A minibinder and its variants against a bacterial nucleotidyltransferase

The target is a bacterial nucleotidyltransferase with the sequence: MQEANLFLIFLDRLNKGKLSYMVTGSVASIIYGEPRMTHDIDLVLELHFENVQNFINLFPPEKFYCPPQEVIKAEIARETRGHFNIIHHKTGFKADIYPIGQDELHKWAMVKRQKVKIGSSDILIAPPEYVIIRKLQYFKEGGSTKHLRDINRMFEISGESIDKPALEQMIFKYDLLDEWKSSETIS

The starting binder has the sequence: MDIFLLIRSLAILFVSILIGMGYSKKKIISVAKEYQKMAEDAGYKEEFKEVLKELTKIYLDALKKNQ

Predicted complex (target, then binder):
């Protein structure tokens, strides 16, 4: 009955290529929090220069828009905030790829990611503390209270699985105490 | 984008992940019902019945695996 799952189009290829990744963003916040619609998948991905051509080969141009090698190498080389996307032609479904770079929060989260087996597929999911910290950072940058509501739902639904000491340590490290206090007062 | 394909993909993905992560039956049913409502609001009530059968099979298969 299921012919294709929009999310597995990308994840199964990453798994076939044995790439190190984790799902983050809206998909991760829905896993730990409340269901809603989302239109893409966000992935932190470990990708080195020597692997870029192998990565591109997982996404053939007959089925996907994938940036050329030199674009991907440029984004990998950024110390932080590297980003590119891959688009599945037939469906228009998009994966947003964030190379791990030199981002210490990415590195910490990749060690802590959870592997979940779904049918014959695997999915690697960012830990909830990473998702919370990124949402606090996004709130600090843009002021969208949507991120604070996502955080509140994550505590309401998954709070017992959240490592609160580690989260507190990261809130201090990334200078997010004001944003965290804002999350505690919103409802 | 095909909105029913998106809703179906979300429902299957999240129910499967929640089962694999050991969430309660109550939580899993609640999530399935939220995506069912989204499908119905989008005009796909009949089509989502097949998704519900698929979700039920996924859940039952997971119970066998946990024996």
């Amino acid at each position: 009955m299921q012919e294709a799952n929009l999310f597995l189009i990308f994840l199964d290829r990453l798994n076939k290529g044995k790439l190190s990744y984790m799902v983050t963003g809206s998909v991760a916040s829905i896993i730990y929090g409340e269901p809603r619609m989302t239109h893409d998948i966000d992935l932190v991905l470990e990708l080195h220069f020597e692997n870029v051509q192998n990565f591109i080969n997982l996404f053939p141009p007959e089925k996907f828009y994938c940036p050329p090698q030199e674009v991907i190498k440029a984004e990998i080389a950024r110390e932080t905030r590297g980003h590119f996307n891959i688009i599945h032609h037939k469906t228009g479904f998009k994966a947003d790829i964030y190379p791990i770079g030199q981002d210490e929060l990415h590195k910490w989260a990749m060690v802590k990611r959870q592997k979940v087996k779904i049918g014959s597929s695997d999915i690697l999911i960012a830990p909830p503390e990473y998702v919370i910290i990124r949402k606090l950072q996004y709130f600090k940058e843009g002021g969208s209270t949507k991120h604070l509501r996502d955080i509140n739902r994550m505590f309401e639904i998954s709070g017992e699985s959240i490592d609160k000491p580690a989260l507190e340590q990261m809130i201090f490290k990334y200078d997010l105490l004001d944003e965290w206090k804002s999350s505690e007062t919103i409802s | 984008m095909d909105i029913f394909l998106l809703i179906r993909s979300l429902a299957i993905l999240f129910v499967s992940i929640l089962i694999g992560m050991g969430y309660s039956k109550k939580k899993i049913i609640s999530v399935a019902k939220e995506y069912q409502k989204m499908a119905e609001d989008a005009g796909y009530k009949e089509e989502f019945k097949e998704v519900l059968k698929e979700l039920t099979k996924i859940y039952l298969d997971a119970l066998k695996k946990n024996q």

All structures and binding effects described here are computed predictions, and none has been measured.

The first trial makes Lys27Arg in the binder's second helix, where the lysine hydrogen-bonds to the backbone of target Gly33 and rests against target Ile157. Once Lys27Arg is introduced, the predicted interaction strengthens. Arginine keeps both contacts and adds hydrogen bonds to the backbone of target Ile30 and Ile31. Its broad guanidinium group probably suits this cluster of carbonyls better than a single amino group does. This variant becomes the running best.

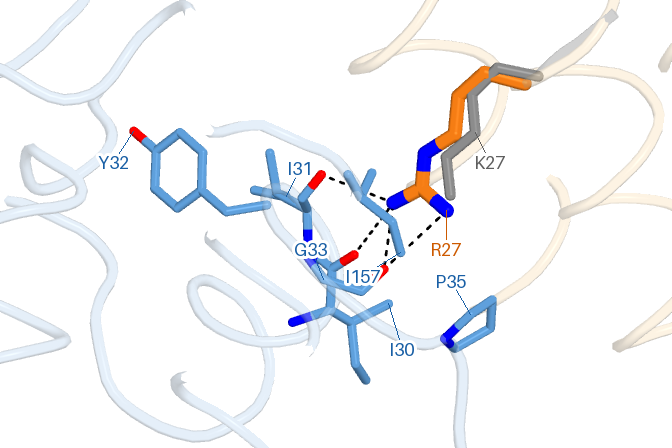
Lys27Arg is shown with the old side chain in gray, the new in orange, and target residues including Ile30, Ile31, Gly33 and Ile157 in blue. In every panel, a dashed line is a polar contact in that particular model; some don't hold up in repeat predictions, and the text doesn't count them.

The second trial, Val31Ile + Glu34Val + Tyr35Phe, alters three second-helix residues that touch target Pro35. The tyrosine also meets target Arg36 and hydrogen-bonds to its backbone. Introduced into the running best, these changes are a predicted setback for binding. Binder Ile31 and Val34 still reach the proline, but Phe35 only grazes target Arg36. Losing the tyrosine hydroxyl is a plausible cause, though it is not tested alone.

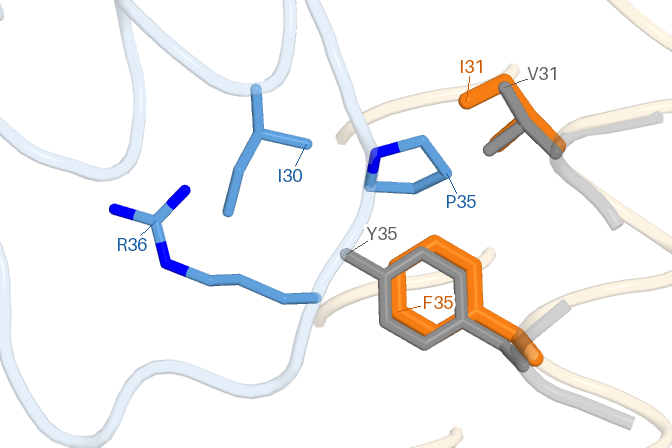
Tyr35Phe and Val31Ile appear beside target Ile30, Pro35 and Arg36.

The third trial puts Leu5Met + Arg8Pro + Leu13Tyr in the first helix. The old residues contact, respectively, target Leu6, the backbone of Ala4, and Phe7. In summary, the prediction is a setback. The tyrosine adds target Ile123, but neither methionine nor proline holds a lasting contact. Proline lacks an amide hydrogen and may also unsettle the helix.

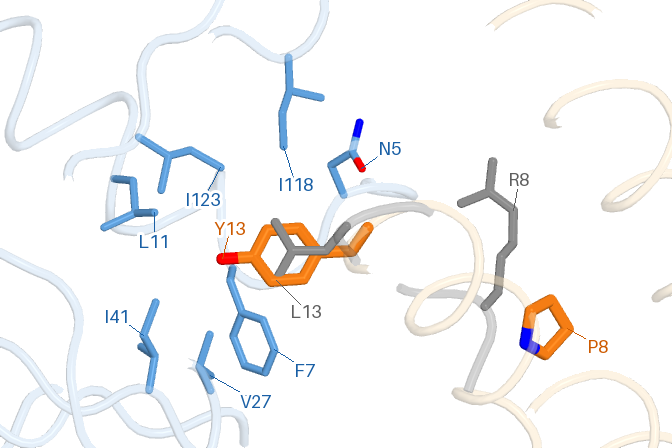
Leu13Tyr and Arg8Pro are drawn with target Asn5, Phe7, Leu11 and Ile123.

The fourth trial is Leu6Ser + Phe14Tyr + Ile17Val, all in the first helix. Binder Leu6 lies among target Leu6, Phe7, Met37 and His39; the phenylalanine covers target Val27, Ile30 and Ile31; and the isoleucine meets target Ile31, Ile123 and Ile125. With these changes, the modelled association seems to deteriorate. The tyrosine gains hydrogen bonds to the target backbone and the valine retains nonpolar partners, but the serine scarcely reaches the target. The new bonds may be too little compensation for the leucine's lost packing.

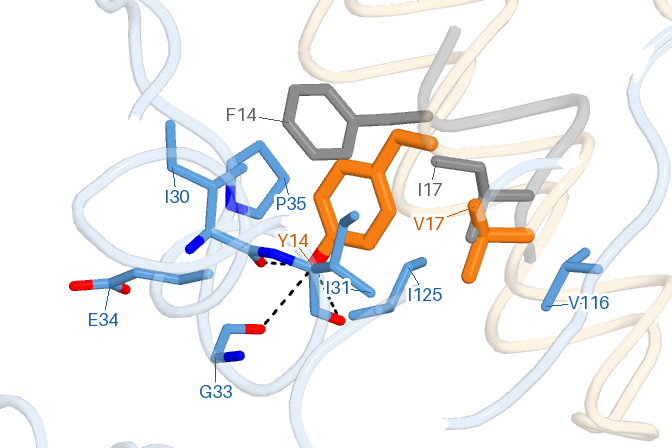
Phe14Tyr and Ile17Val are seen with target Ile30, Ile31, Gly33, Val116 and Ile125.

The fifth trial is Met1Glu + Arg8Ile + Tyr23Ile. The terminal methionine touches target Phe93, the arginine bonds to the backbone of target Ala4, and the tyrosine, in the loop between the helices, hydrogen-bonds to target Ser158. The computed verdict is reduced binding. None of the replacements finds a steady partner, so any of the three losses could contribute.

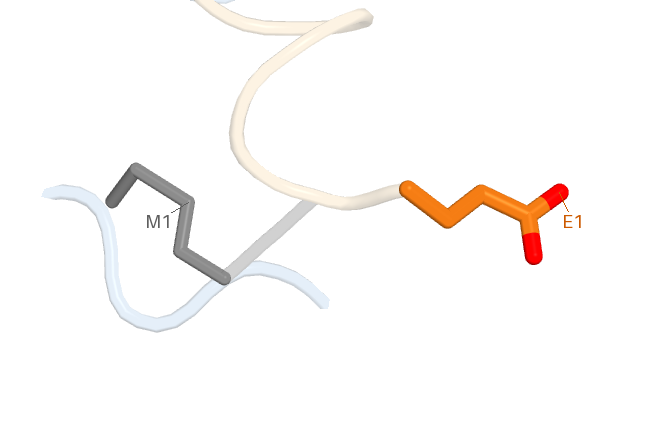
Met1Glu is shown with the old binder laid onto the new pose and no target residue near enough to draw.

The sixth trial, Ile3Val, shortens a first-helix residue that touches target Met37. Once it is introduced, the predicted interaction persists essentially unaltered. Valine lets the contact go, which suggests that it contributes little. The running best still carries only Lys27Arg.

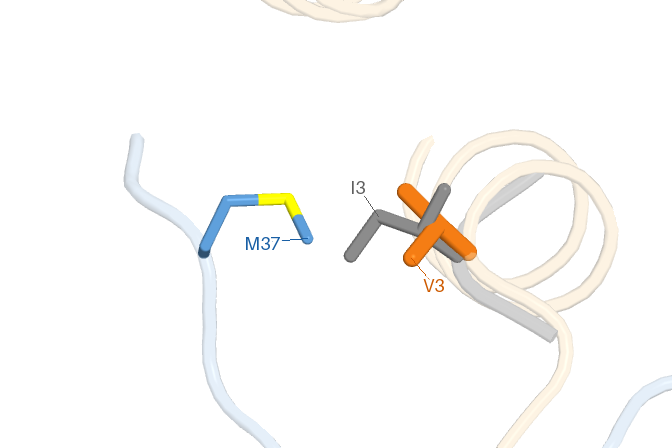
Ile3Val is drawn with target Met37.

The seventh trial is Leu6Ile + Met38Gly. The leucine sits among target Leu6, Phe7, Met37 and His39, while the methionine reaches from the second helix to target Arg36 and Met37. Introduced together, they are a setback for predicted binding. Isoleucine keeps only target Leu6 and Met37, and glycine has no steady contact. Thinner packing is a likely reason, and glycine may also loosen the helix.

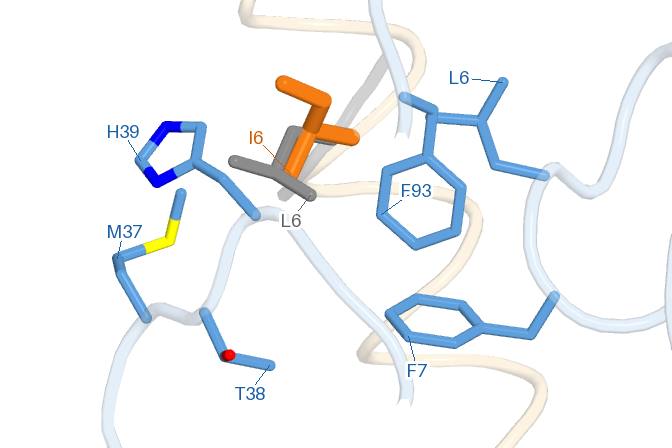
Leu6Ile appears with target Leu6, Phe7, Met37, His39 and Phe93.

The eighth trial is Leu10Phe + Glu34Ala. The first-helix leucine contacts target Phe7 and Met37, and the glutamate lies against target Pro35. The predicted result, in short, is an improvement. Phenylalanine adds target Leu6 and Thr38, while alanine still touches the proline. Fuller packing or alanine's preference for helices could be responsible. Both changes enter the running best.

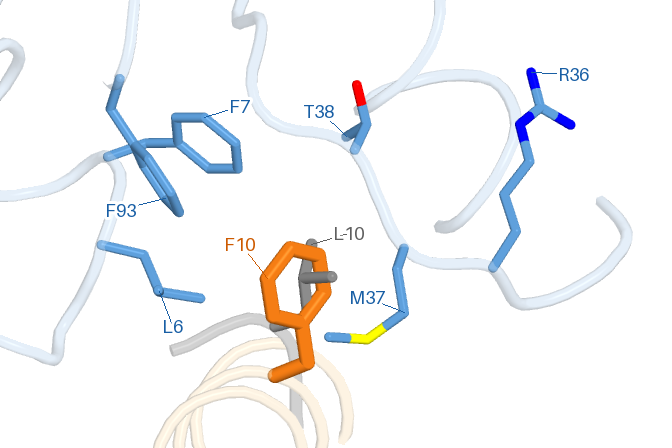
Leu10Phe is shown among target Leu6, Phe7, Met37 and Thr38.

The ninth trial makes Phe10Gln + Leu13Phe + Phe14Ile. In the running best, binder Phe10 has the contacts just described, Leu13 touches target Leu6 and Leu8, and binder Phe14 covers target Val27, Ile30 and Ile31. With these changes, the computed association seems to improve. Glutamine stays against target Phe7 and Met37 and hydrogen-bonds to the backbone of target Arg36 and Thr38. The new phenylalanine settles among target Phe7, Leu8, Leu11, Ile118 and Ile123, while the isoleucine touches only target Ile30. Filling the hydrophobic patch beside position 13 may matter, although no change is isolated. All three are carried forward.

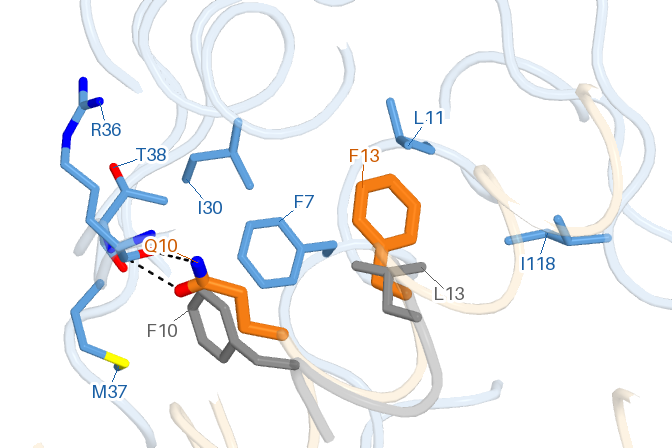
Phe10Gln and Leu13Phe are drawn with target Phe7, Leu11, Arg36, Thr38 and Ile118.

The tenth trial, Gln10Ile, replaces the glutamine that bonds to the backbone of target Arg36 and Thr38. The verdict is virtually unchanged binding in the prediction. Isoleucine rests against target Phe7, Met37 and Thr38 without those hydrogen bonds, so nonpolar packing can apparently stand in for them. The running best retains glutamine.

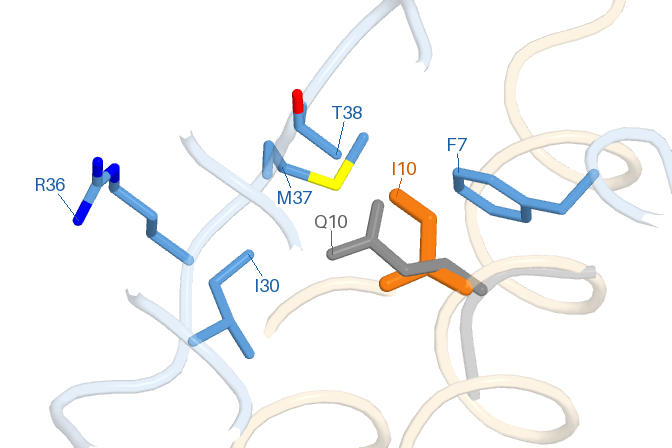
Gln10Ile appears beside target Phe7, Arg36, Met37 and Thr38.

The eleventh trial is Leu5Phe + Gln10Glu + Arg27Pro. The leucine touches target Leu6, while the glutamine and arginine both bond to the target backbone. Once these changes are introduced, the modelled interaction weakens. Phenylalanine preserves its contact, but glutamate bonds only to target Thr38, and proline loses all the arginine's partners. Binder Tyr35 also loses its bond to target Arg36. Removing hydrogen-bond donors that face backbone carbonyls is a likely cost.

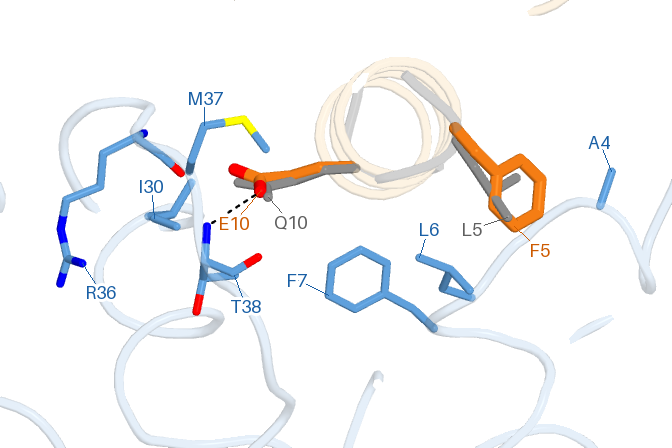
Gln10Glu and Leu5Phe are shown with target Leu6, Phe7, Arg36 and Thr38.

The twelfth trial makes Ile12Val at a first-helix position that only brushes target Asn5. Introduced into the running best, it is predicted to be neutral for binding. Valine is just as peripheral, which probably explains the tolerance, and it is not kept.

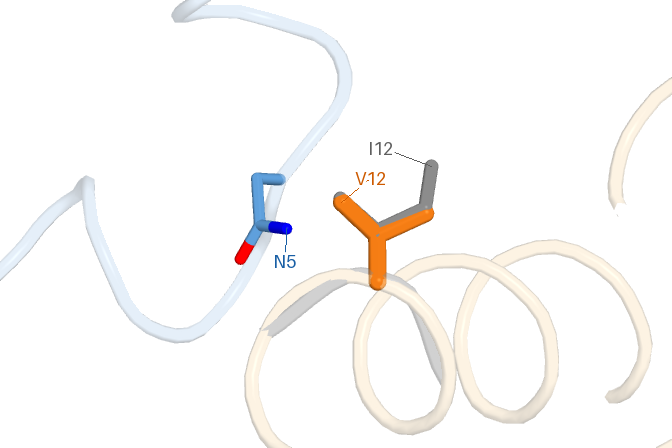
Ile12Val is drawn near target Asn5.

The thirteenth trial is Ile7Leu + Gln10Trp + Ser16Met, along the first helix. The isoleucine touches target Met37, the glutamine bonds to target Arg36 and Thr38, and the serine meets target Ile118. In summary, this is a computed setback. Leucine keeps its partner, tryptophan extends to target Ser26, Val27 and Ile30, and methionine adds target Met1. However, the glutamine's bond to target Arg36 disappears, binder Phe13 leaves target Leu8, and binder Met38 leaves target Met37. The added bulk may displace well-seated neighbors.

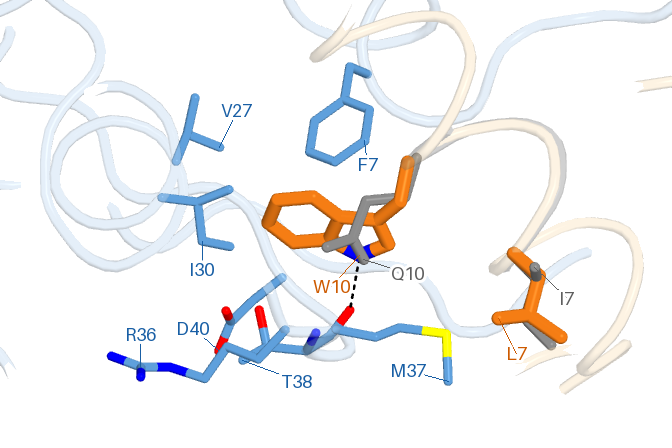
Gln10Trp and Ile7Leu appear with target Phe7, Val27, Ile30, Met37 and Thr38.

The fourteenth trial is Met21Trp + Val31Ile. The methionine, late in the first helix, contacts target Ile31, Tyr32 and Val116, and the valine touches target Pro35. With this pair, the predicted association seems to deteriorate. Isoleucine stays on the proline, and tryptophan adds target Gln114, Ile125 and a bond to the backbone of Lys115. Yet binder Tyr23 loses its bond to target Ser158, and binder Arg27 its bond to target Ile30. Accommodating the larger residues may cost more than it returns.

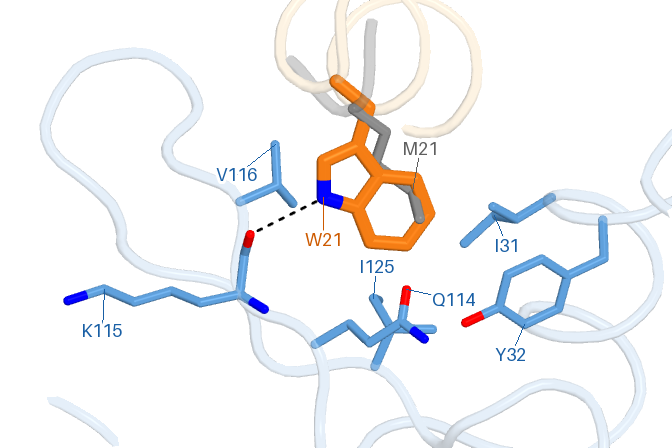
Met21Trp is seen with target Ile31, Tyr32, Gln114, Lys115, Val116 and Ile125.

The fifteenth trial places Ser9Arg + Leu18Phe in the first helix. The serine nestles against target Asn5, Leu6 and Phe7, hydrogen-bonding to the first through its own backbone and to the backbone of the second. The leucine touches target Ile31. The predicted verdict is reduced binding. Phenylalanine keeps that contact, but arginine gives up the bond to target Leu6 and the packing against target Asn5 and Phe7. A small hydroxyl-bearing residue probably fits this close approach better.

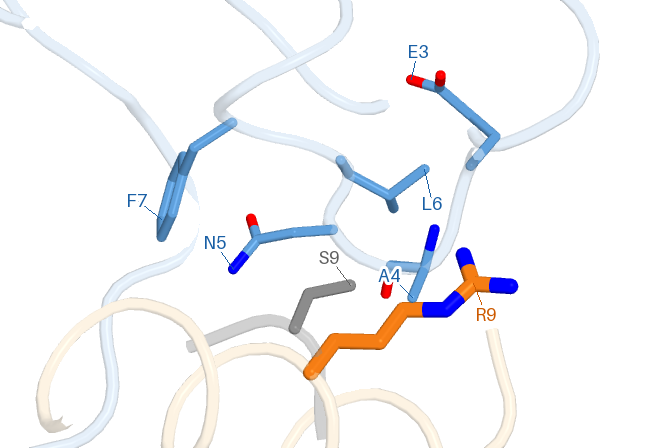
Ser9Arg is drawn beside the target segment from Glu3 to Phe7.

The sixteenth trial is Leu5Met + Arg27Tyr + Tyr35Trp. The leucine touches target Leu6, the arginine bonds to the backbone of target Ile30, Ile31 and Gly33, and the tyrosine to that of target Arg36. Once these changes are made, the computed interaction weakens. Methionine and tryptophan gain packing, but of those hydrogen bonds only the one to target Gly33 survives. Extra surface contact seems a poor substitute for the donors at binder positions 27 and 35.

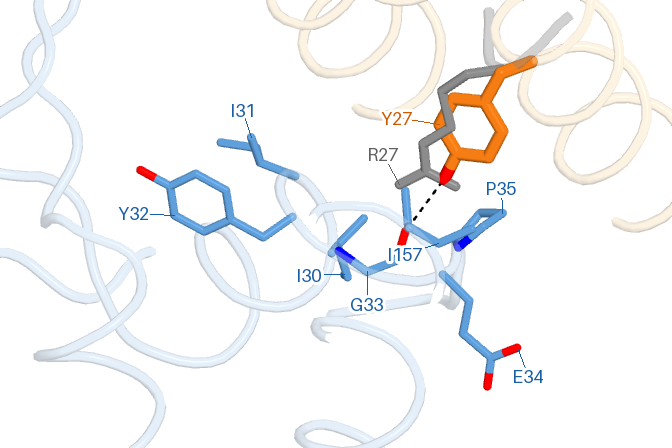
Arg27Tyr appears with target Ile30, Ile31, Gly33 and Ile157.

The seventeenth trial is Gln10Ala + Ile17Trp + Tyr23Glu. The glutamine bonds to target Arg36 and Thr38, the isoleucine rests on target Ile31, and the tyrosine bonds to target Ser158. Introduced together, these changes are a large setback for predicted binding. Alanine retains only target Phe7, and glutamate has no steady partner. Tryptophan spreads over target Val116, Ile118, Ile123 and Ile125, while binder Leu18 and Met21 lose hold of target Ile31. Lost hydrogen bonds and crowding probably compound each other.

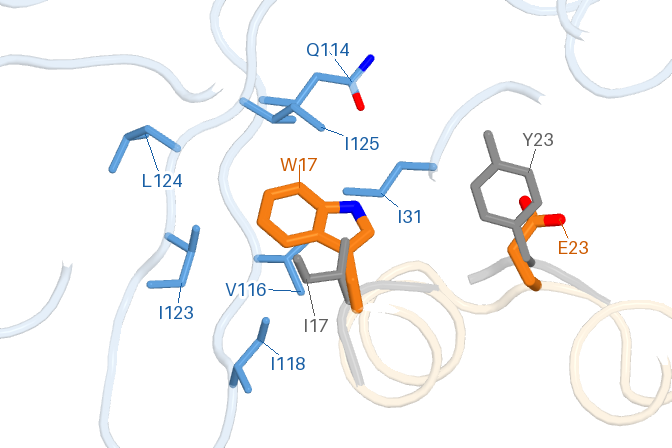
Ile17Trp and Tyr23Glu are shown with target Ile31, Val116, Ile118, Ile123 and Ile125.

The eighteenth trial is Ile7Leu + Ile12Ala + Leu18Ile. These first-helix residues touch, respectively, target Met37, Asn5 (faintly) and Ile31. In summary, the predicted effect is neutral. Each replacement keeps the same partner, suggesting that these positions tolerate modest nonpolar substitutions. The running best stays as it is.

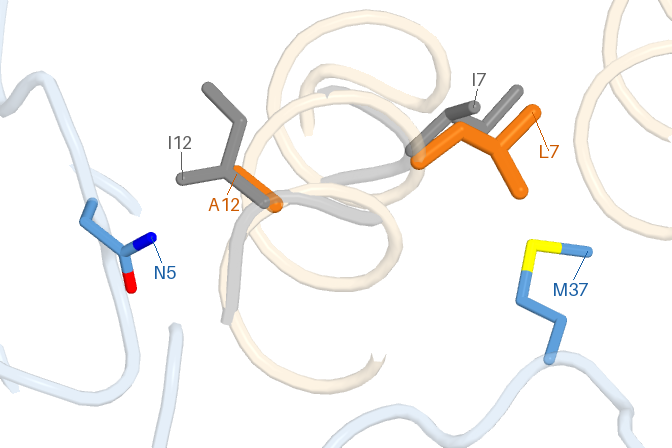
Ile7Leu and Ile12Ala are drawn with target Met37 and Asn5.

The best design overall comes from the ninth trial. It differs from the start by Leu10Gln + Leu13Phe + Phe14Ile + Lys27Arg + Glu34Ala, is predicted to bind far better, and has a confidently modelled interface.

Its sequence is: MDIFLLIRSQAIFIVSILIGMGYSKKRIISVAKAYQKMAEDAGYKEEFKEVLKELTKIYLDALKKNQ

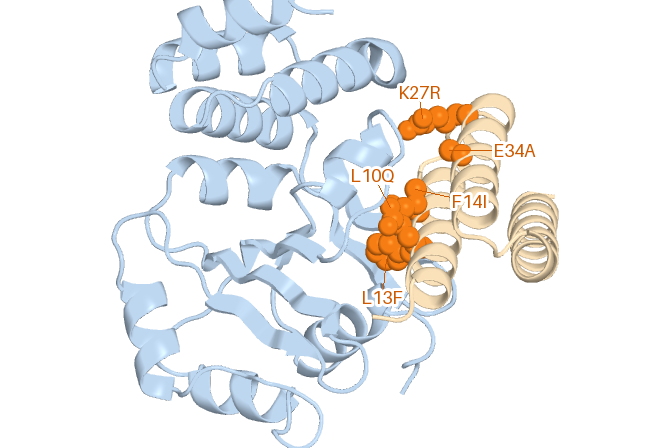
The final complex is shown with the target in pale blue, the binder in pale orange, and side chains that differ from the start as orange spheres.

Against this target, the predictions favor hydrophobic packing joined to side chains that hydrogen-bond to exposed target backbone. The clearest preference is for arginine at binder position 27, facing target Ile30, Ile31 and Gly33, since this is the only gain from a lone change. Binder Ser9, Tyr23 and Tyr35 supply further hydrogen bonds that appear worth keeping, though the evidence comes from combined changes. Binder position 10, between target Phe7 and Met37, accepts glutamine or isoleucine about equally.

For packing, the favored binder has phenylalanine at 13, in the patch around target Phe7, Leu11 and Ile118, with leucine at 6 and methionine at 38 against target Met37. It places medium-sized nonpolar residues at 14, 17, 18 and 21 over target Ile30 and Ile31, and valine at 31 and alanine at 34 against target Pro35. Binder positions 3, 7, 12 and 18 allow conservative variation. The variants predicted to bind less well, all with several changes, argue against tryptophan at 10, 17 or 21, proline within the helices, stripping down the side chains at 6 or 38, and trading away the hydrogen bonds at 9, 23, 27 and 35.